# Mutations in a nanobody modelled against SarZ

The target is the HTH-type transcriptional regulator SarZ: MEFGELLKQFLIDLQSLFRTQTKNLNITLPQIILISSIPTDGIDMTSLSQRLGVDNSTLTRLIGVLIRNQIVIKNKNPLDGRSVIVTLTEYGEKLYSKIEVEIDQFGSDLYHKIPVEDQEEVKEILFNLHWTISKHRLNMNK

The starting nanobody, numbered sequentially along its chain, is: QVQLQESGGGLVQAGGSLRLSCAASGNSRSFKISGWYRQAPGKEREFVAAILYEDRTDYADSVKGRFTISRDNAKNTVYLQMNSLKPEDTAVYYCASYEFVYWGQGTQVTVSS

The predicted pose of the binder on its target:
């Protein structure tokens, strides 16, 4: 199996498992990713778009749904009136915490299916791959 | 948008030391993977050092043992301690956020013979 095909299978499989894990939250996977990507003090729309790799129109639509569901609010940046800051509401922070619990459970369940003698090596290899991807993303956005 | 502000650059004699700082506007849960790159005149921007989750660090071979990256999570700030500086360390040093895929504006470091 080519490396690119392996990465695609991981993406498909992990998305399917995570949707199943979070089904009782009654929010979609794009909404979960978006909520998980909003820092405590908020984030401007441009930075959020870059973090998620989506265009501004797509992000605006996704944020609009979360605003209607009272999960997020938009505010003008008080230090830069040209930018908009997205922040989680109190309800949004509760969802964020529930998502974190589900991520921890998902990660633990999967990790413990790995043979004990391999667990640390697998984790280290994935960490190094994540670091390689992070460097690549930064270099592409120079 | 997230803003990265570098400081601490300047002129220093060979063998000297400088400490660079990079402060991020924003919140503490978002500045977990950051680092430093540098660009000398006529050369491509190159990796210098990074600090990752669990305070793991990575360094370019050319700076190992001389440079140390660290952070202060309370101040949302990353530091690069540069010791035993050489003329070939002369460059504009850029702070980077890997989470936001974003660069600072750079700070000049000049090491004279």
């Amino acid at each position: 199996m080519e490396f690119g095909e392996l990465l695609k299978q991981f993406l498909i499989d992990l998305q399917s498992l995570f949707r199943t894990q979070t089904k009782n939250l009654n929010i979609t996977l794009p909404q979960i990713i978006l909520i998980s990507s909003i820092p405590t003090d908020g984030i401007d729309m441009t930075s959020l778009s870059q973090r998620l790799g989506v265009d501004n129109s797509t992000l605006t639509r996704l944020i609009g749904v979360l605003i209607r569901n009272q999960i997020v609010i938009k505010n003008k940046n008080p230090l830069d009136g040209r930018s908009v800051i997205v922040t989680l509401t109190e309800y949004g922070e509760k969802l964020y915490s529930k998502i974190e619990v589900e991520i921890d459970q998902f990660g633990s369940d999967l990790y413990h299916k790995i043979p004990v003698e391999d667990q640390e090596e697998v984790k280290e290899i994935l960490f190094n791959l994540h670091w390689t991807i992070s460097k690549h993303r930064l270099n592409m956005n120079k | 948008q997230v803003q990265l502000q570098e400081s601490g650059g300047g002129l220093v004699q060979a063998g000297g030391s400088l400490r660079l700082s990079c402060a991020a506007s924003g919140n503490s849960r978002s500045f977990k993977i950051s680092g430093w790159y540098r660009q000398a005149p006529g050369k491509e921007r190159e990796f210098v050092a990074a600090i990752l989750y669990e305070d793991r660090t990575d360094y370019a071979d050319s700076v190992k043992g001389r440079f140390t990256i660290s952070r202060d999570n309370a101040k949302n700030t990353v530091y690069l301690q540069m010791n035993s500086l050489k003329p070939e360390d002369t460059a504009v040093y850029y702070c980077a956020s890997y989470e936001f895929v974003y660069w600072g504006q750079g700070t000049q470091v000049t090491v004279s013979s």

Every structure and binding outcome described here is computed rather than measured.

## I33V/Y102W

The binder's I33, in CDR1, lies against target H130 and W131, while its Y102, in CDR3, only grazes target L138. I33V/Y102W is predicted to leave binding about the same, so the parent sequence stands. V33 loses H130, whereas W102 contacts target I43 and S47 and hydrogen-bonds to the serine. The loss and gain may cancel.

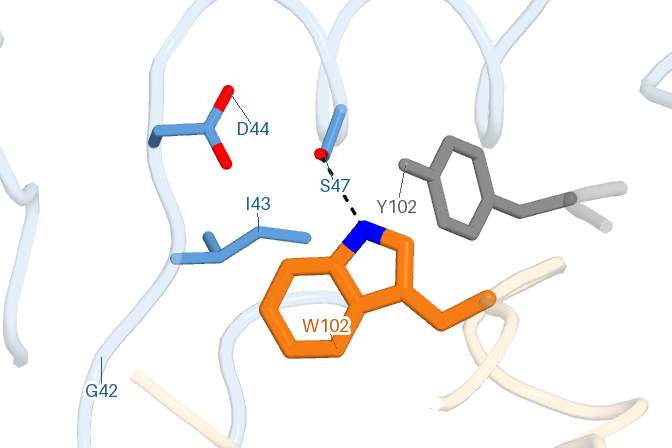
Y102W near target G42, I43, D44 and S47, with the old side chain gray, the new one orange and target residues blue. Throughout, dashed lines are the polar contacts of just the one model drawn; the text counts only contacts that most of the models share.

## A50L

The binder's A50, in CDR2, rests against target W131. A50L is predicted to weaken binding greatly and is discarded. The mutant cannot be placed reliably on the target, perhaps because the space beside the tryptophan accommodates a methyl group but not leucine.

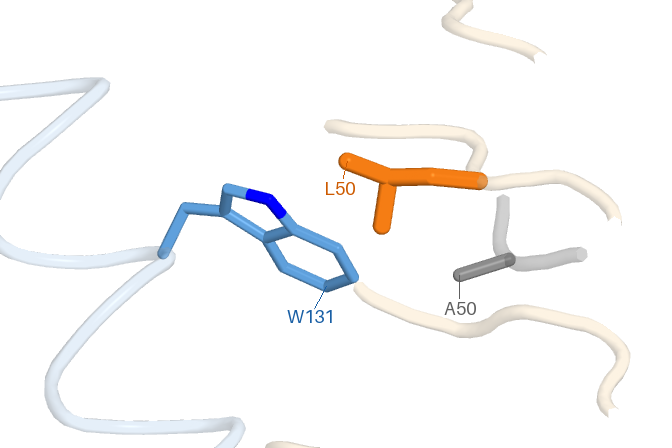
A50L beside target W131.

## Y53R/V101I

Binder Y53, in CDR2, brushes target F127 and H130; V101, in CDR3, meets target R137, L138 and N141. The predicted effect of Y53R/V101I is neutral, and neither mutation is kept. R53 still skims F127, and I101 retains L138 and N141 but loses R137. Isoleucine probably preserves most of valine's nonpolar fit.

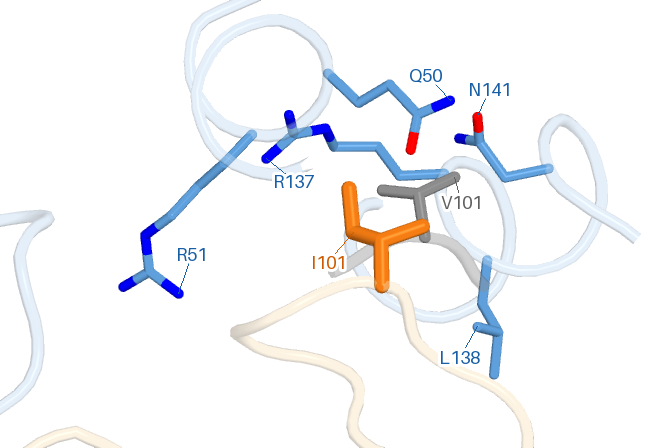
V101I with target Q50, R51, R137, L138 and N141.

## L52N

In CDR2, the binder's L52 spans target F127 and W131. L52N is predicted to impair binding and is rejected. N52 touches only W131, and the binder's framework F47 shifts from that ring to target K135. A polar amide seems a poor substitute for leucine against these aromatic side chains.

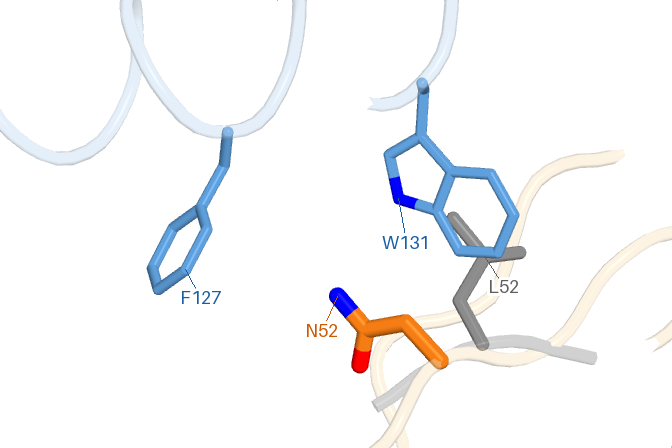
L52N beside target F127 and W131.

## I33F

Binder I33 contacts target H130 and W131. I33F is predicted to strengthen binding, and this mutant becomes the parent sequence. F33 keeps both partners and reaches target S134. The broad ring probably covers this stretch of helix more fully, enough to outweigh a lost salt bridge between binder D58 and target K135.

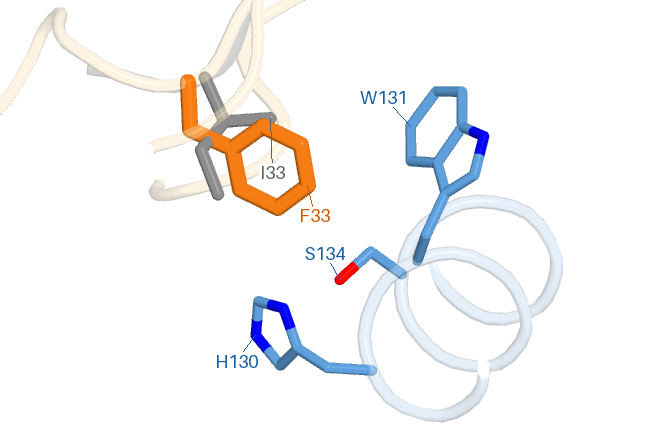
I33F with target H130, W131 and S134.

## R56K/Y98V

The binder's R56, in CDR2, forms a salt bridge with target E124 and leans on F127. Its Y98, in CDR3, covers target W131, S134, K135 and L138. R56K/Y98V is strongly disfavored by the calculation and is dropped. K56 keeps the salt bridge but loses F127, V98 no longer reaches K135 or L138, and binder F33 loses W131 and S134. Reduced coverage of the helix is a likely cause, though either mutation could be responsible.

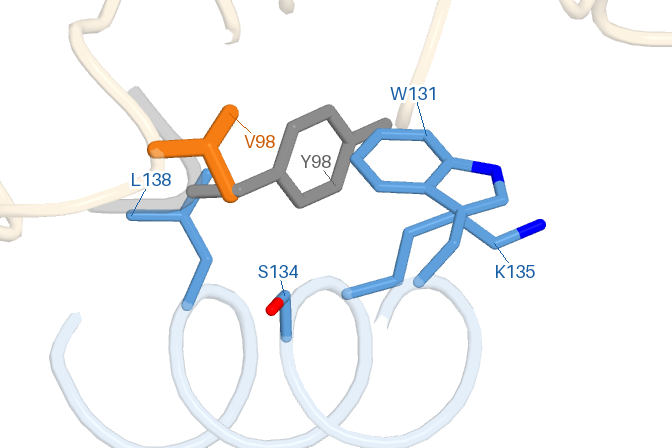
Y98V with target W131, S134, K135 and L138.

## F33S/D58V

Binder F33 lies across target H130, W131 and S134, and D58, in CDR2, touches and hydrogen-bonds to W131. The predicted effect of F33S/D58V is negative, leaving the parent sequence unchanged. Neither new residue holds a steady contact. Serine is probably too small to replace the ring, and valine's side chain cannot accept a hydrogen bond.

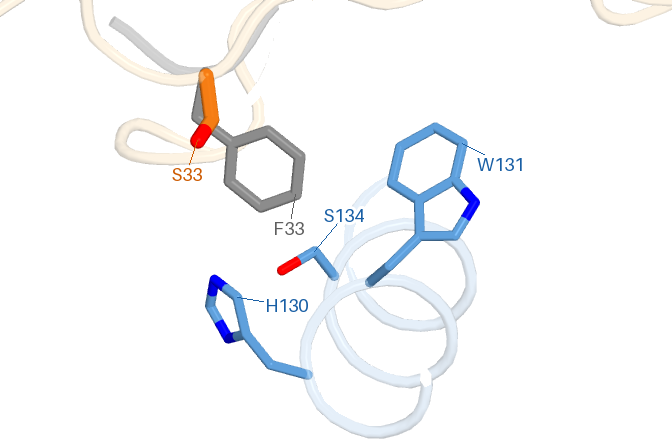
F33S with target H130, W131 and S134.

## R29H/Y98F/F100Y

The binder's R29, in CDR1, touches target P39 and hydrogen-bonds to Y96 and the I38 backbone. In CDR3, Y98 covers target W131, S134, K135 and L138, and F100 meets I43 and R51. R29H/Y98F/F100Y is predicted to improve binding, and all three mutations are carried forward.

H29 has no lasting contact, both exchanged rings keep their partners, and binder E99 gains a salt bridge with target R51. The arginine's contacts and the hydroxyl at position 98 appear dispensable here, but no single mutation can be credited.

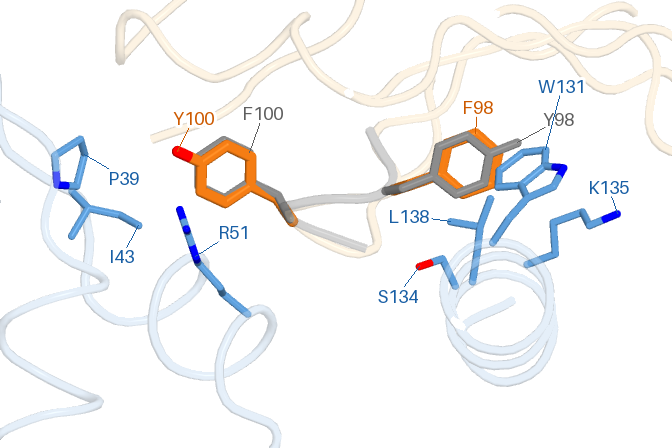
Y98F and F100Y with target P39, I43, R51, W131, S134, K135 and L138.

## F33I/Y100F

Binder F33 contacts target H130, W131 and S134, while Y100 sits against I43 and R51. Restoring the starting residues with F33I/Y100F is predicted to weaken binding, so the parent sequence is retained. F100 keeps its partners, but I33 touches only W131, and binder Y53 loses H130. This fits the earlier benefit of I33F, although the missing tyrosine hydroxyl may also matter.

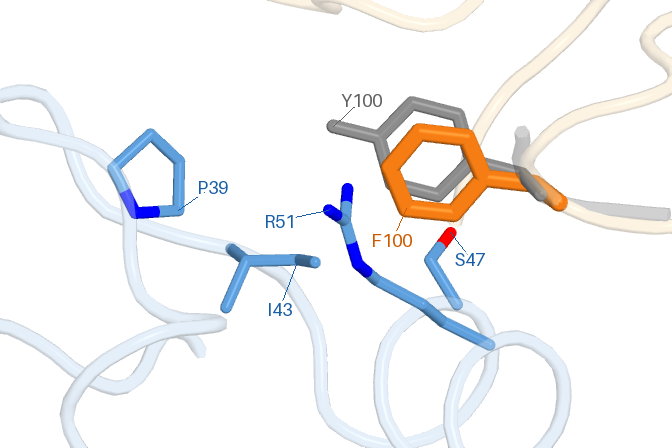
Y100F with target P39, I43, S47 and R51.

## F33G/A50K

The binder's F33 and A50 both adjoin target W131, with F33 also reaching H130 and S134. For F33G/A50K, the predicted effect is strongly negative, and the mutant is set aside. No dependable binding arrangement emerges. Glycine removes a useful ring, while lysine may crowd the tryptophan, as leucine seemed to at position 50.

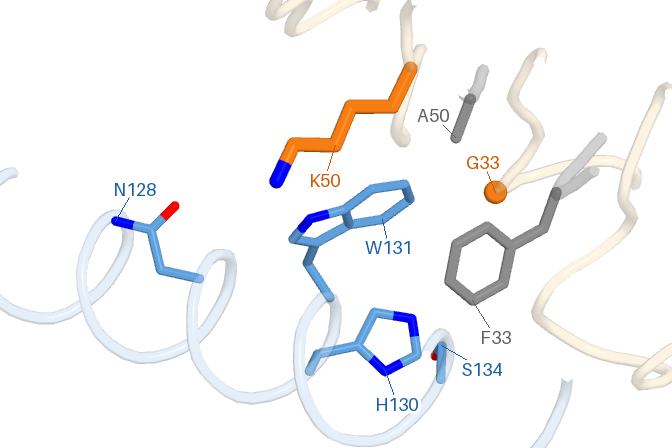
F33G and A50K with target N128, H130, W131 and S134.

## S28G/E99Y

Binder S28, in CDR1, makes only glancing contact with target D41; E99, in CDR3, lies against target R51 and forms a salt bridge with it. S28G/E99Y is favored by the calculation and becomes the parent sequence.

G28 has no steady partner, while Y99 rests against R51. Target S47 gains a contact with binder Y100 and a hydrogen bond to the V2 backbone. An aromatic face can suit arginine's flat, charged group, and glycine may let CDR1 relax, but their contributions are not separated.

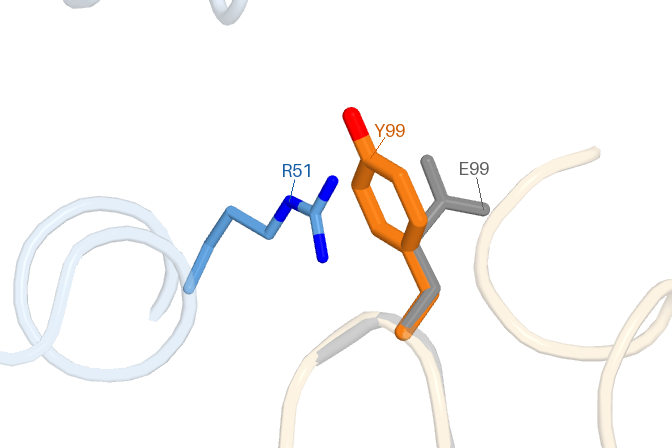
E99Y beside target R51.

## Y99R

The binder's Y99 lies alongside target R51. Y99R is predicted to impair binding severely and is rejected. R99 makes a backbone hydrogen bond to R51 but brings the positive charges close together. The backbone of binder Q1 and V2 also loses its hydrogen bonds to target D44 and S47. Repulsion plausibly unsettles this side of the interface.

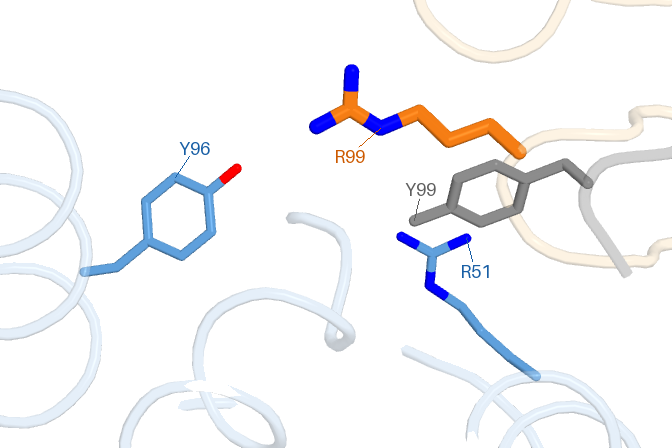
Y99R with target R51 and Y96.

## L52I/Y99F

Binder L52 contacts target F127 and W131, and Y99 contacts target R51. L52I/Y99F is predicted to weaken binding sharply, and neither mutation is kept. Both replacements retain their partners, although binder N27 loses target P39, F33 loses H130, and Y53 trades contact with F127 for a hydrogen bond to H130. These shifts do not clearly explain so large an effect; leucine's shape or tyrosine's hydroxyl may matter.

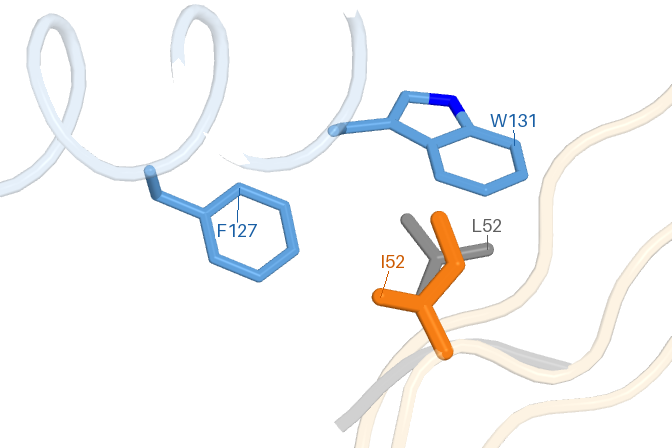
L52I beside target F127 and W131.

## N27G/F33V/Y102T

The binder's N27, in CDR1, touches target P39. F33 covers target H130, W131 and S134, and Y102 grazes Q50 and L138. N27G/F33V/Y102T is disfavored by the calculation, so the parent sequence stays. G27 merely skims target G42, I43 and D44, and T102 remains marginal. V33 keeps only W131, and binder Y100 loses target S47 and R51. Thinner packing in both regions may account for the decline.

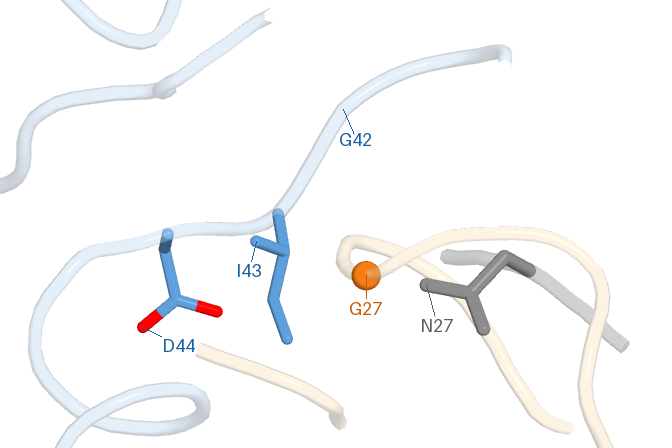
N27G near target G42, I43 and D44, with the old binder superimposed on the new pose.

## N27G/R56L/D58N

Binder N27 meets target P39, R56 pairs with E124 and touches F127, and D58 hydrogen-bonds to W131. The predicted effect of N27G/R56L/D58N is large and negative, and the mutant is discarded. G27 has no stable contact. L56 keeps F127 without the salt bridge, and N58 keeps W131 without the hydrogen bond. Packing alone seems insufficient to replace these polar interactions, though the individual costs are unknown.

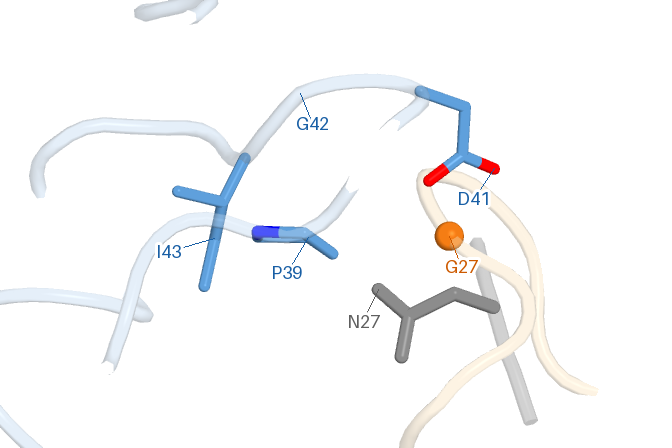
N27G with target P39, D41, G42 and I43.

## R56S

The binder's R56 offers its charge to target E124 and its long side chain to F127. R56S is predicted to impair binding greatly and is not adopted. Serine loses the salt bridge and only brushes F127; a regained salt bridge between binder D58 and target K135 does not compensate. This single mutation suggests that arginine's combination of charge and packing is valuable, consistent with the lysine and leucine mutants, which each keep only one.

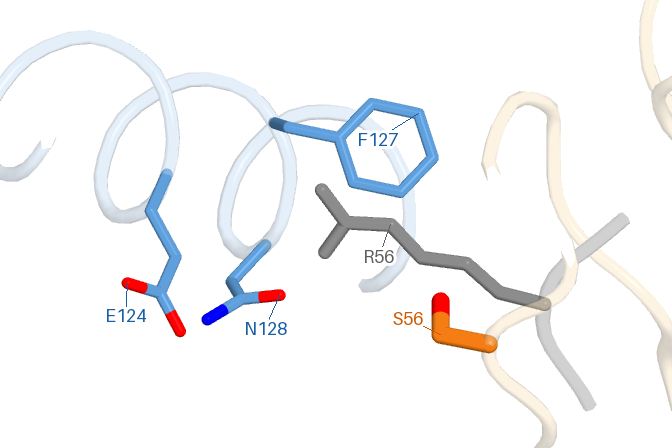
R56S with target E124, F127 and N128.

## R56M/S97G/F98W

Binder R56 engages target E124 and F127. In CDR3, S97 grazes target L138, and F98 covers W131, S134, K135 and L138. The calculation strongly disfavors R56M/S97G/F98W, and the parent sequence remains. The mutant's position on the target is too uncertain to assign contacts. Methionine cannot form the salt bridge, glycine may loosen the loop, and tryptophan may be too bulky; any of these could contribute.

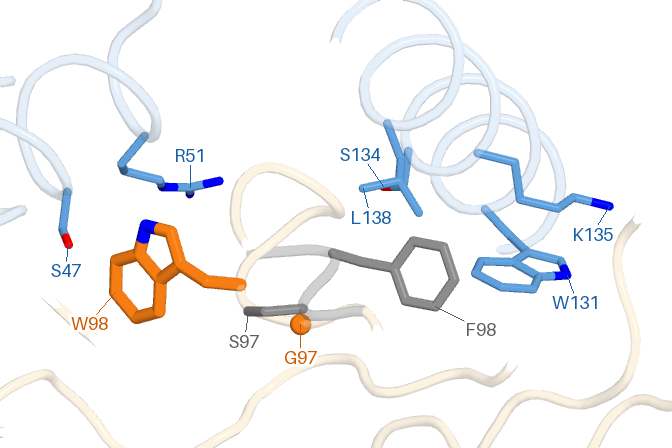
F98W and S97G with target S47, R51, W131, S134, K135 and L138, the mutant superimposed on the parent sequence's pose.

## E54D/F98L/V101Y

The binder's E54, in CDR2, skims target F127, and F98 covers W131, S134, K135 and L138. V101 touches target R137, L138 and N141, with a backbone hydrogen bond to N141. E54D/F98L/V101Y is predicted to weaken binding substantially and is rejected.

D54 and L98 keep the same neighbors. Y101 adds S134 but loses the hydrogen bond, and binder Q1, V2 and N27 lose interactions with target D44, S47 and P39, respectively. Leucine may fit less closely than a flat ring, or the bulky tyrosine may displace the binder.

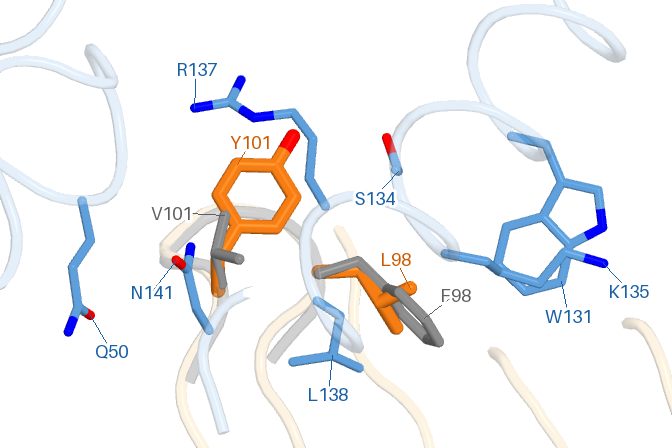
V101Y and F98L with target Q50, W131, S134, K135, R137, L138 and N141.

## What the predictions favor against SarZ

The best design carries S28G/R29H/I33F/Y98F/E99Y/F100Y and is predicted to bind far more strongly than the starting nanobody, with a confidently modelled interface.

Its sequence is: QVQLQESGGGLVQAGGSLRLSCAASGNGHSFKFSGWYRQAPGKEREFVAAILYEDRTDYADSVKGRFTISRDNAKNTVYLQMNSLKPEDTAVYYCASFYYVYWGQGTQVTVSS

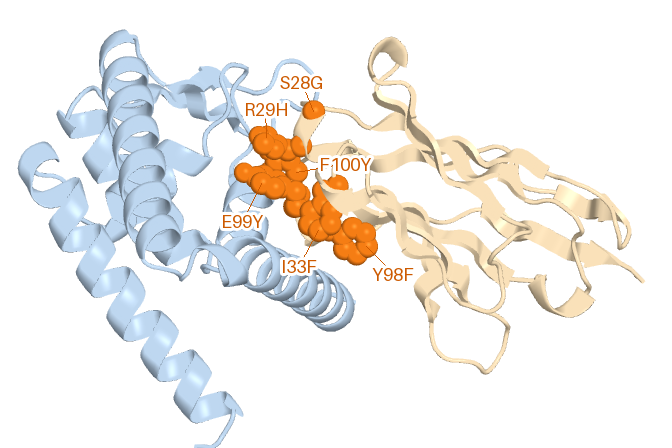
The final complex, with the target pale blue, the binder pale orange and side chains that differ from the start shown as orange spheres.

The predictions favor close, largely nonpolar coverage of the target helix running through F127, W131 and L138. Around W131, they favor phenylalanine at binder position 33, a small alanine at 50, leucine at 52 and a phenylalanine or tyrosine ring at 98. Binder V101 and framework Y37 and W103 extend this coverage to L138.

The favored polar partners are binder R56, which pairs with target E124 while covering F127, and D58, which hydrogen-bonds to W131. At target I43, S47 and R51, the best design presents tyrosines at 99 and 100, while its N-terminal backbone bonds to D44 and S47.

The clearest things to avoid, according to single mutations, are added bulk at binder position 50, a polar residue at 52, a short neutral side chain at 56 and a positive charge at 99 facing target R51. Small residues at 33 and nonaromatic ones at 98 also look unfavorable, though that evidence comes from combined mutations.